The target is the anaerobic ribonucleoside-triphosphate reductase-activating protein from Eubacteriales, or possibly one domain of it. The site considered here consists of a short stretch of strand and several loops, where hydrophobic and aromatic side chains lie among charged ones.

Target sequence: MNIHGIEYDSMLNGDGLRAIIWVSGCNHKCPGCQNPQTWDSNSGSPITTDDLNRLFNYLDKGYPSGVTFSGGDPLFPENRSTVLYLCKLLKEKYPNKTIWMYTGYLYDEVKDLEILKYVDVLVDGPFKKDLADVNYHWAGSTNQKVINLHHAAIQNV

Starting sequence of the 86-residue minibinder: RSIYVRVSPEGEARPASPEDVQAPGVRQVKRFVLPTSEEELEEVKDIVIRNVLERLIPGYEYLIEIVPDPEGRPDVYAVSIFVRRV

Here is the predicted structure of the unmutated complex.
């Protein structure tokens, strides 16, 4: 799986302060997409052990709320095996931290994927940006469906 | 401890007070809770200020409130971001 990077201490990509994994690969090609550079699954660079070590060092701190998968689509078929592995590992190491995921797939299209057993919040649908609206600058999920999946899912795996 | 910061439209961060967030025209635009210790609060403050500085909108000042959890949970803090047109 290729990534465009890991952003740390973000307030705009889920609840709290989070690490954002900007994945490559998407076939939705939404008009007005904020990350069109991530549509090519060959864009960016392969995620490395050094990337993961930096992520774990960050998450070892008390204040980070968790990890967000965004960019292209973490549920794009080429990404699914690596995303599942990372979600399992993150929940094993940090059971009290949350996983957020932004996807262009509808929930009904992806609800049976094992990945969703480890995702706490799924945000589906197009992201719309209004630069004149200060609420938009801070909301991070305006005009998107926010789906809370955290129903003791770890206990039922 | 409680932390109050005001950020001008030009990006100048200064200490603020609880009364500043209660002033007329002040509106909350973000709120979340963090599991964090008092020892980490200064780092969290600097991170929140940096996020505000990256998102300045002309004609708005920002207010940052970081306070102990209103529900009384130990080692939990509430972070709130407010704006006011200037």
């Amino acid at each position: 799986m290729n990534i465009h990077g890991i952003e740390y201490d973000s307030m705009l990509n889920g609840d709290g302060l989070r690490a954002i994994i900007w994945v490559s690969g998407c076939n939705h090609k939404c008009p007005g997409c904020q990350n069109p550079q991530t549509w090519d699954s060959n864009s960016g660079s392969p995620i490395t052990t050094d990337d993961l070590n930096r992520l774990f060092n960050y998450l070892d701190k008390g204040y980070p709320s968790g990890v967000t998968f965004s960019g292209g689509d973490p549920l794009f078929p080429e990404n699914r095996s690596t995303v599942l592995y990372l979600c399992k590992l993150l929940k094993e190491k940090y059971p009290n931290k949350t996983i957020w995921m932004y996807t262009g797939y509808l929930y009904d299209e992806v609800k049976d994927l094992e990945i969703l057993k480890y995702v706490d919040v799924l945000v589906d649908g197009p992201f719309k940006k209004d630069l004149a609206d200060v609420n938009y600058h801070w909301a991070g999920s305006t005009n998107q469906k926010v789906i809370n999946l955290h129903h003791a899912a770890i206990q039922n795996v | 401890r409680s932390i109050y910061v005001r950020v001008s439209p030009e990006g100048e961060a200064r200490p603020a007070s609880p009364e500043d967030v209660q002033a007329p025209g002040v509106r909350q635009v973000k709120r979340f809770v963090l599991p964090t210790s008092e020892e980490e609060l200064e780092e969290v403050k600097d991170i929140v200020i940096r996020n505000v500085l990256e998102r300045l909108i002309p004609g708005y000042e920002y207010l940052i409130e970081i306070v102990p959890d209103p529900e009384g949970r130990p080692d939990v803090y509430a972070v709130s971001i407010f704006v006011r047109r200037v």

The starting binder meets the site mainly through strand 3 and helix 2, covering target Met11, Leu17, Tyr63 and Trp138 and forming salt bridges with target Asp9 and Lys61. Each design applies a set of swaps to the best sequence so far, called the template. All structures and binding outcomes described here come from computation, and none has been measured.

## Design 1: positions 47 and 51

The helix 2 swaps p.Ile47Gly and p.Asn51Tyr leave predicted binding about the same. Glycine gives up the isoleucine's packing against target Leu17 and Tyr63 and only grazes Asp9. Tyrosine trades the asparagine's hydrogen bonds to the target backbone at Asp9 and Met11 for one to Ser10, and spreads across Asp9 to Leu12 and Trp138. Gains and losses may cancel, and the template stays.

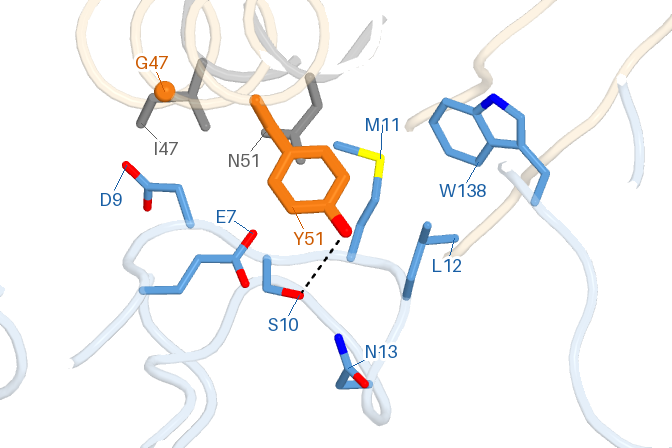
Swaps p.Asn51Tyr and p.Ile47Gly, with old side chains in gray, new ones in orange and target residues, including Asp9, Ser10, Met11 and Trp138, in blue. Each close-up shows one of several predicted models, with close polar atoms joined by dashes; the text follows the consensus of the predictions, so the two can differ.

## Design 2: positions 27, 34 and 47

Combining p.Arg27Glu, p.Leu34Val and p.Ile47His makes little difference to the prediction. Histidine keeps the isoleucine's packing and adds hydrogen bonds to target Asp9 and Tyr63. This may be offset by the other swaps, since Glu27 loses the hydrogen bond to target Asn135 and the shorter Val34 scarcely reaches target Leu17. None is kept.

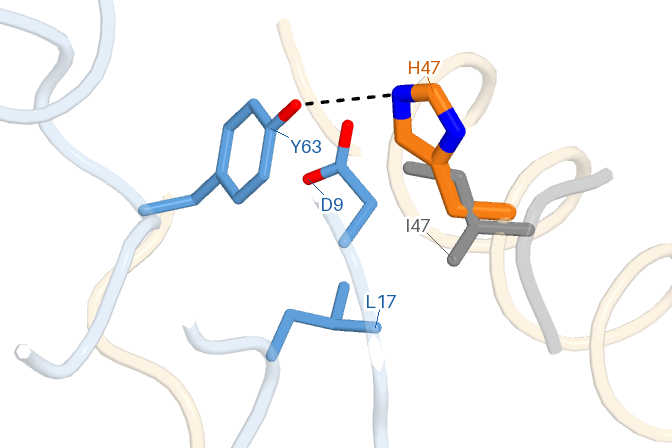
Swap p.Ile47His beside target Asp9, Leu17 and Tyr63.

## Design 3: positions 32 and 34

The pair p.Phe32Lys and p.Leu34Tyr is predicted to weaken binding and is set aside. In the template, Phe32 on strand 3 covers target Met11, Gly16 and Leu17, while Leu34 in the following loop also rests on Leu17. The new complex cannot be modelled reliably, so its contacts are unknown, but a charge facing this hydrophobic patch is a plausible cost.

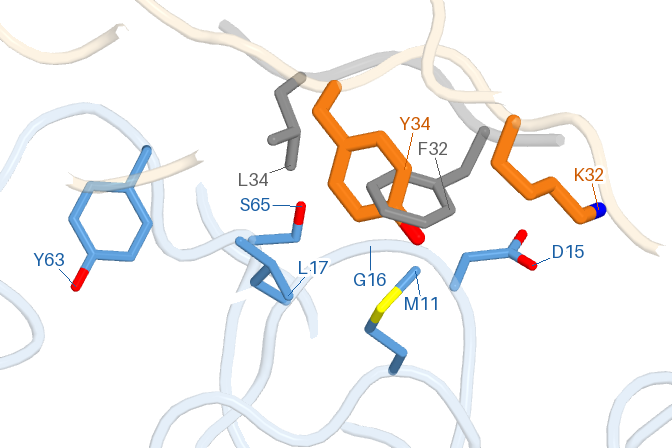
Swaps p.Leu34Tyr and p.Phe32Lys with target Met11, Gly16, Leu17 and Tyr63.

## Design 4: positions 27 and 32

With p.Arg27Val and p.Phe32Tyr, the design comes out behind the template in the prediction. Valine cannot supply the arginine's hydrogen bond to target Asn135. Tyrosine still lies against target Met11 and Gly16 but no longer against Leu17, perhaps because its hydroxyl makes the ring sit differently. Either loss could be responsible.

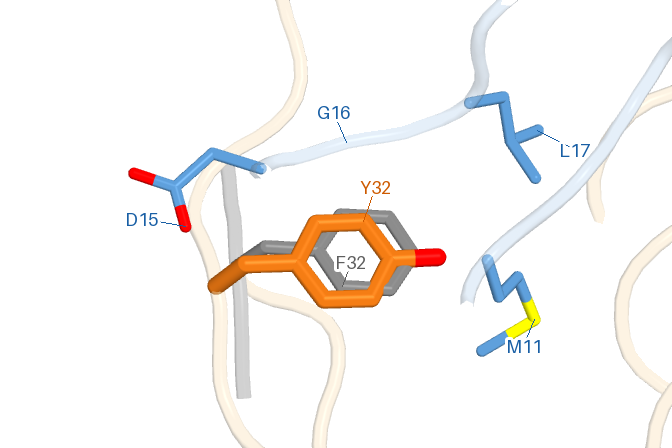
Swap p.Phe32Tyr near target Met11, Asp15, Gly16 and Leu17.

## Design 5: positions 30 and 32

Introducing p.Lys30Ile and p.Phe32Trp is computed to be roughly neutral, so the template stands. Isoleucine stays against target Trp138 but lacks the lysine's hydrogen bond to the Met11 backbone. Tryptophan retains the phenylalanine's partners and extends to target Asp15, suggesting that this patch accepts a larger aromatic ring.

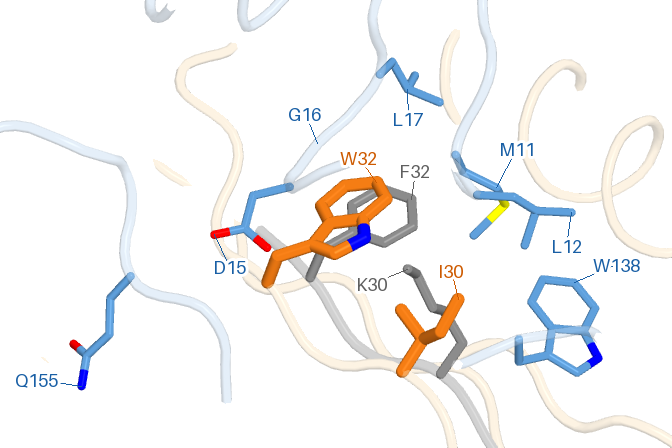
Swaps p.Phe32Trp and p.Lys30Ile with target Met11, Asp15, Leu17 and Trp138.

## Design 6: positions 32 and 47

Together, p.Phe32Arg and p.Ile47Arg give a predicted loss, and neither is retained. Both original side chains help bury target Leu17, a role that charged arginines would probably fill poorly. The binder's placement is too uncertain to confirm this.

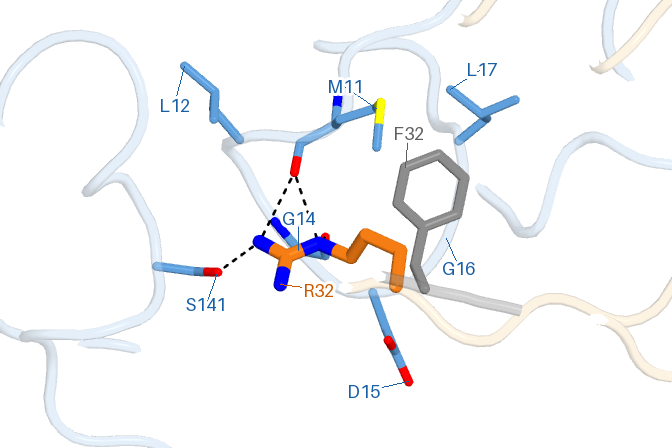
Swap p.Phe32Arg with target Met11, Asp15, Gly16 and Leu17.

## Design 7: positions 31 and 47

The swaps p.Arg31Phe and p.Ile47Val are predicted to improve binding, and both enter the template. On strand 3, Arg31 only brushes target Asp15, and Phe31 finds no lasting partner. The smaller Val47 keeps target Asp9 and Leu17 but releases Tyr63, which gains hydrogen bonds from binder Glu43 and, at its backbone, Glu40. Valine may let the helix settle more favorably there, although neither swap is tested alone.

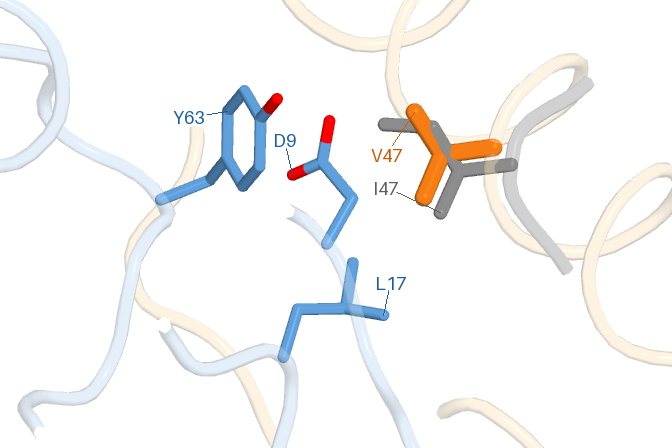
Swap p.Ile47Val beside target Asp9, Leu17 and Tyr63.

## Design 8: positions 55 and 81

Adding p.Arg55Trp in a loop and p.Ile81Tyr on strand 5 is computed to be unfavorable. Trp55 keeps target Leu12 and Tyr81 keeps target Met11, but both positions lose target Trp138, as does binder Val29. The bulky rings may disrupt the fit around that tryptophan, and they are not carried forward.

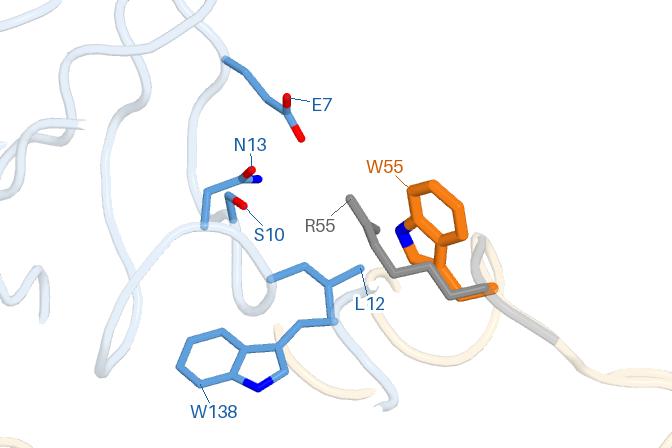
Swap p.Arg55Trp with target Ser10, Leu12 and Trp138.

## Design 9: positions 27, 52 and 62

The swaps p.Arg27Lys, p.Val52Thr and p.Tyr62Phe come out about level in the prediction and are not adopted. Lysine loses the hydrogen bond to target Asn135, while threonine, like valine, only skims target Met11 and Trp138. On strand 4, Phe62 meets Trp138 as the tyrosine does, suggesting that the hydroxyl contributes little.

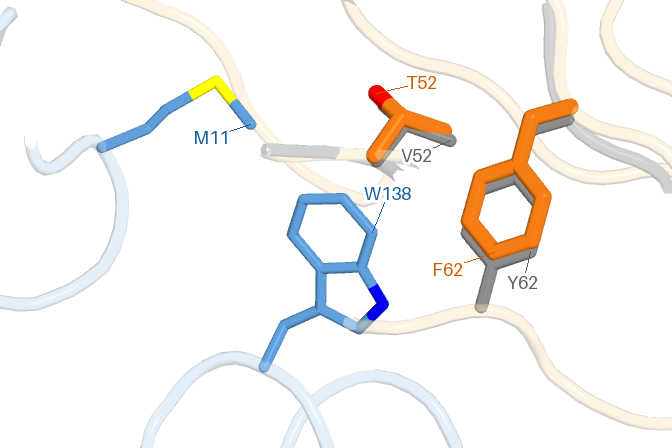
Swaps p.Tyr62Phe and p.Val52Thr near target Met11 and Trp138.

## Design 10: positions 30, 40 and 43

Applying p.Lys30Tyr, p.Glu40Arg and p.Glu43Leu produces a large predicted loss, leaving the template in place. There, Lys30 hydrogen bonds to the target backbone at Met11, and Glu40 does so at Gly62 and Tyr63. Binder Glu43 forms a salt bridge with target Lys61 and a hydrogen bond with Tyr63. No dependable structure emerges for the variant, but removing both acids and placing a positive charge near Lys61 would probably dismantle this network.

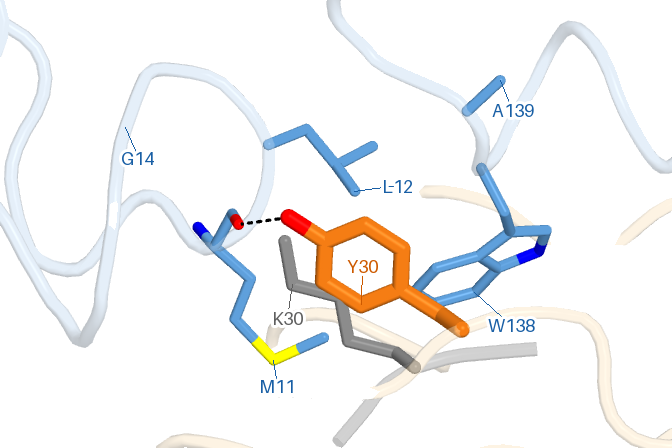
Swap p.Lys30Tyr with target Met11, Leu12 and Trp138.

## Design 11: positions 34, 45 and 53

With p.Leu34Lys, p.Lys45Arg and p.Leu53Arg, the design comes out far ahead in the prediction and becomes the template. Lys34 leaves the leucine's place on target Gly16 and Leu17 and lightly touches Gly62 and Tyr63. The binder shifts, so that its Phe31 now covers target Met11, Gly16 and Leu17. Meanwhile, binder Phe32 leaves Met11 and Gly16, and binder Lys30 loses its hydrogen bond.

Positions 45 and 53 on helix 2 make no persistent target contact before or after. Lys34 is therefore the likeliest trigger for the shift, though the arginines could act indirectly.

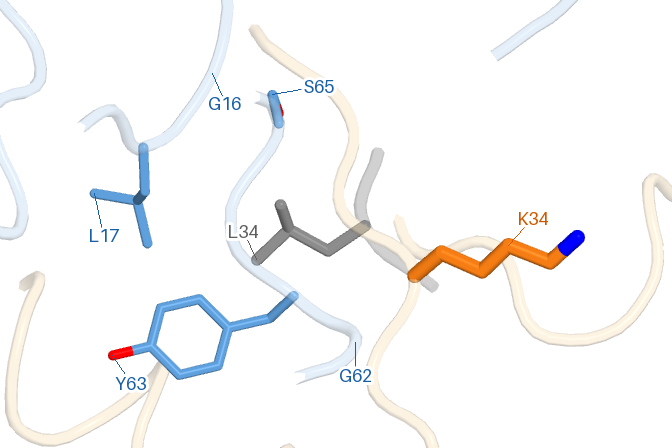
Swap p.Leu34Lys with target Gly16, Leu17, Gly62 and Tyr63.

## Design 12: positions 31, 34 and 71

The set p.Phe31Arg, p.Lys34Ile and p.Glu71Arg is predicted to impair binding and is dropped. Arg31 abandons the hydrophobic patch, Ile34 makes only glancing contacts, and loop position 71 remains outside the interface. The binder moves toward its earlier arrangement, with Lys30 and Phe32 back on target Met11, which apparently does not make up for losing Phe31.

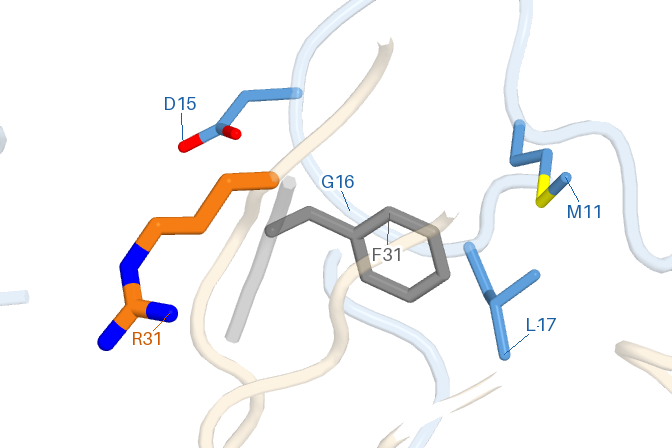
Swap p.Phe31Arg with target Met11, Asp15, Gly16 and Leu17.

## Design 13: positions 34 and 43

Pairing p.Lys34Met with p.Glu43Asp is computed to be strongly unfavorable, and the template holds. Methionine settles on target Leu17 and the binder shifts, withdrawing Phe31 from the patch and returning Phe32 to target Met11. Aspartate keeps the glutamate's charge but loses target Lys61 and Tyr63, presumably because it is one methylene shorter. Both changes may contribute.

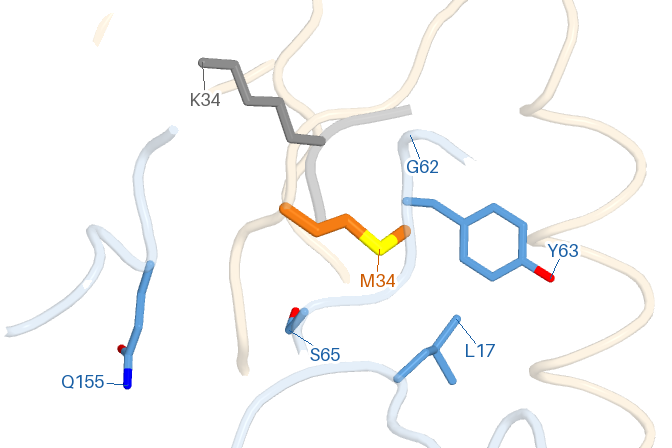
Swap p.Lys34Met near target Leu17, Gly62 and Tyr63.

## Design 14: positions 9, 34 and 51

The design carrying p.Pro9Arg, p.Lys34Leu and p.Asn51Leu comes out behind the template in the prediction. Binder position 9 lies in a loop that does not engage the target. Leu34 rests on target Leu17 and Tyr63, and binder Phe31 again leaves the patch, suggesting that a hydrophobic residue at 34 competes with it. Leu51 packs against target Asp9 and Met11 but cannot keep the asparagine's hydrogen bond to the Asp9 backbone.

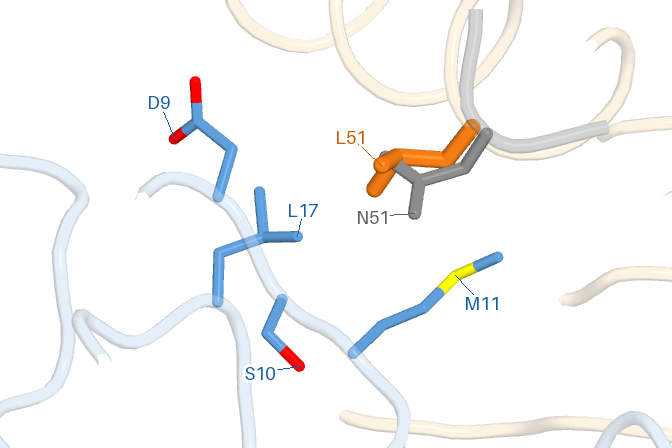
Swap p.Asn51Leu beside target Asp9, Ser10, Met11 and Leu17.

## Design 15: positions 31 and 51

Together, p.Phe31Arg and p.Asn51Leu are predicted to weaken binding greatly, and neither is kept. Arg31 makes no lasting contact, Leu51 again lacks the hydrogen bond to target Asp9, and binder Glu43 loses its hydrogen bond to target Tyr63. Binder Phe32 returns to target Met11 even though Lys34 remains, so the template's arrangement appears to need Phe31 as well as the lysine.

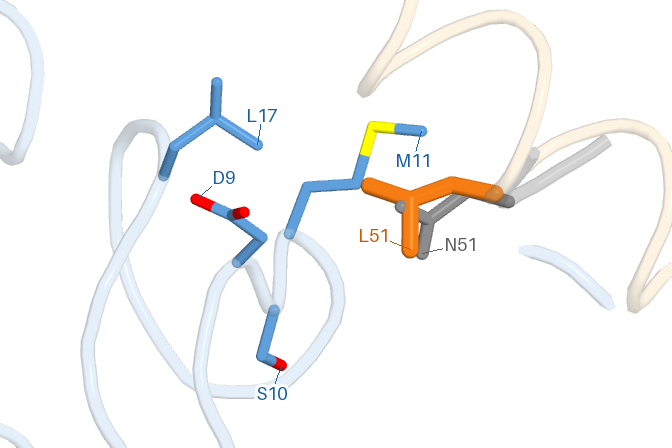
Target Asp9, Ser10, Met11 and Leu17 around the p.Asn51Leu swap.

## Design 16: positions 29, 48 and 81

The swaps p.Val29Tyr, p.Val48Ser and p.Ile81Trp bring a predicted loss, so the template is unchanged. Tyr29 on strand 3 exchanges target Trp138 for Met11 and His137. The small, polar Ser48 on helix 2 loses target Met11, while Trp81 maintains that contact. Poorer packing around Met11 and Trp138 is a reasonable explanation, but the swaps cannot be separated.

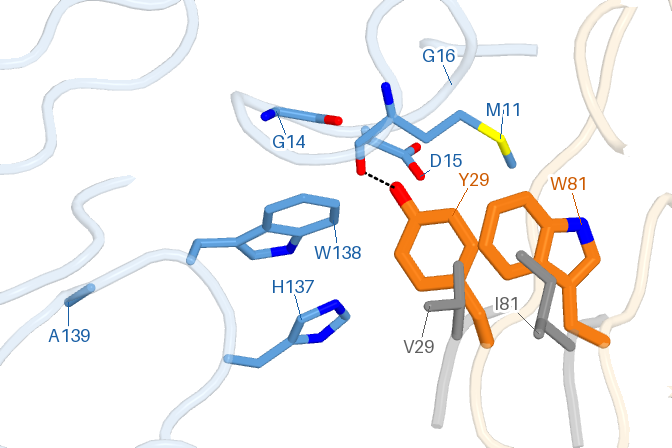
Swaps p.Val29Tyr and p.Ile81Trp with target Met11, His137 and Trp138.

## What the target asks of a binder

The best design overall is design 11, which comes out far ahead of the start in the prediction and has a confidently modelled interface. It carries p.Arg31Phe, p.Leu34Lys, p.Lys45Arg, p.Ile47Val and p.Leu53Arg.

Final sequence: RSIYVRVSPEGEARPASPEDVQAPGVRQVKFFVKPTSEEELEEVRDVVIRNVRERLIPGYEYLIEIVPDPEGRPDVYAVSIFVRRV

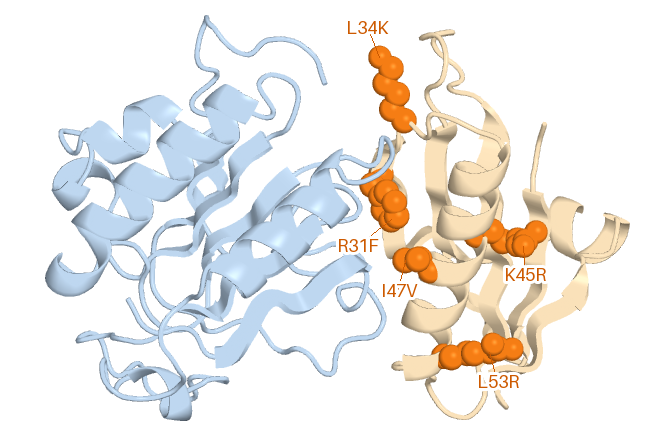
The final complex, with the target in pale blue, the binder in pale orange and side chains that differ from the start as orange spheres.

The predictions favor an aromatic ring over target Met11, Gly16 and Leu17, best supplied by binder Phe31 with lysine at position 34. Compact hydrophobic side chains complete this core, with binder Val47 on target Leu17 and binder Val48 and Ile81 on target Met11. Binder Val29, Arg55 and an aromatic ring at 62 surround target Trp138.

Along helix 2, the predictions favor polar side chains with suitable charge and reach: glutamates at 40 and 43 for the target loop from Lys61 to Tyr63, and Arg50 and Asn51 for the side chain and backbone of target Asp9, respectively.

They disfavor replacing the ring on the hydrophobic patch with a charged residue, returning a hydrophobic residue to 34 alongside Phe31, shortening or removing the glutamates, placing leucine at 51, and adding bulky rings at 29, 55 or 81. Because every design combines swaps, these preferences remain inferences about individual positions.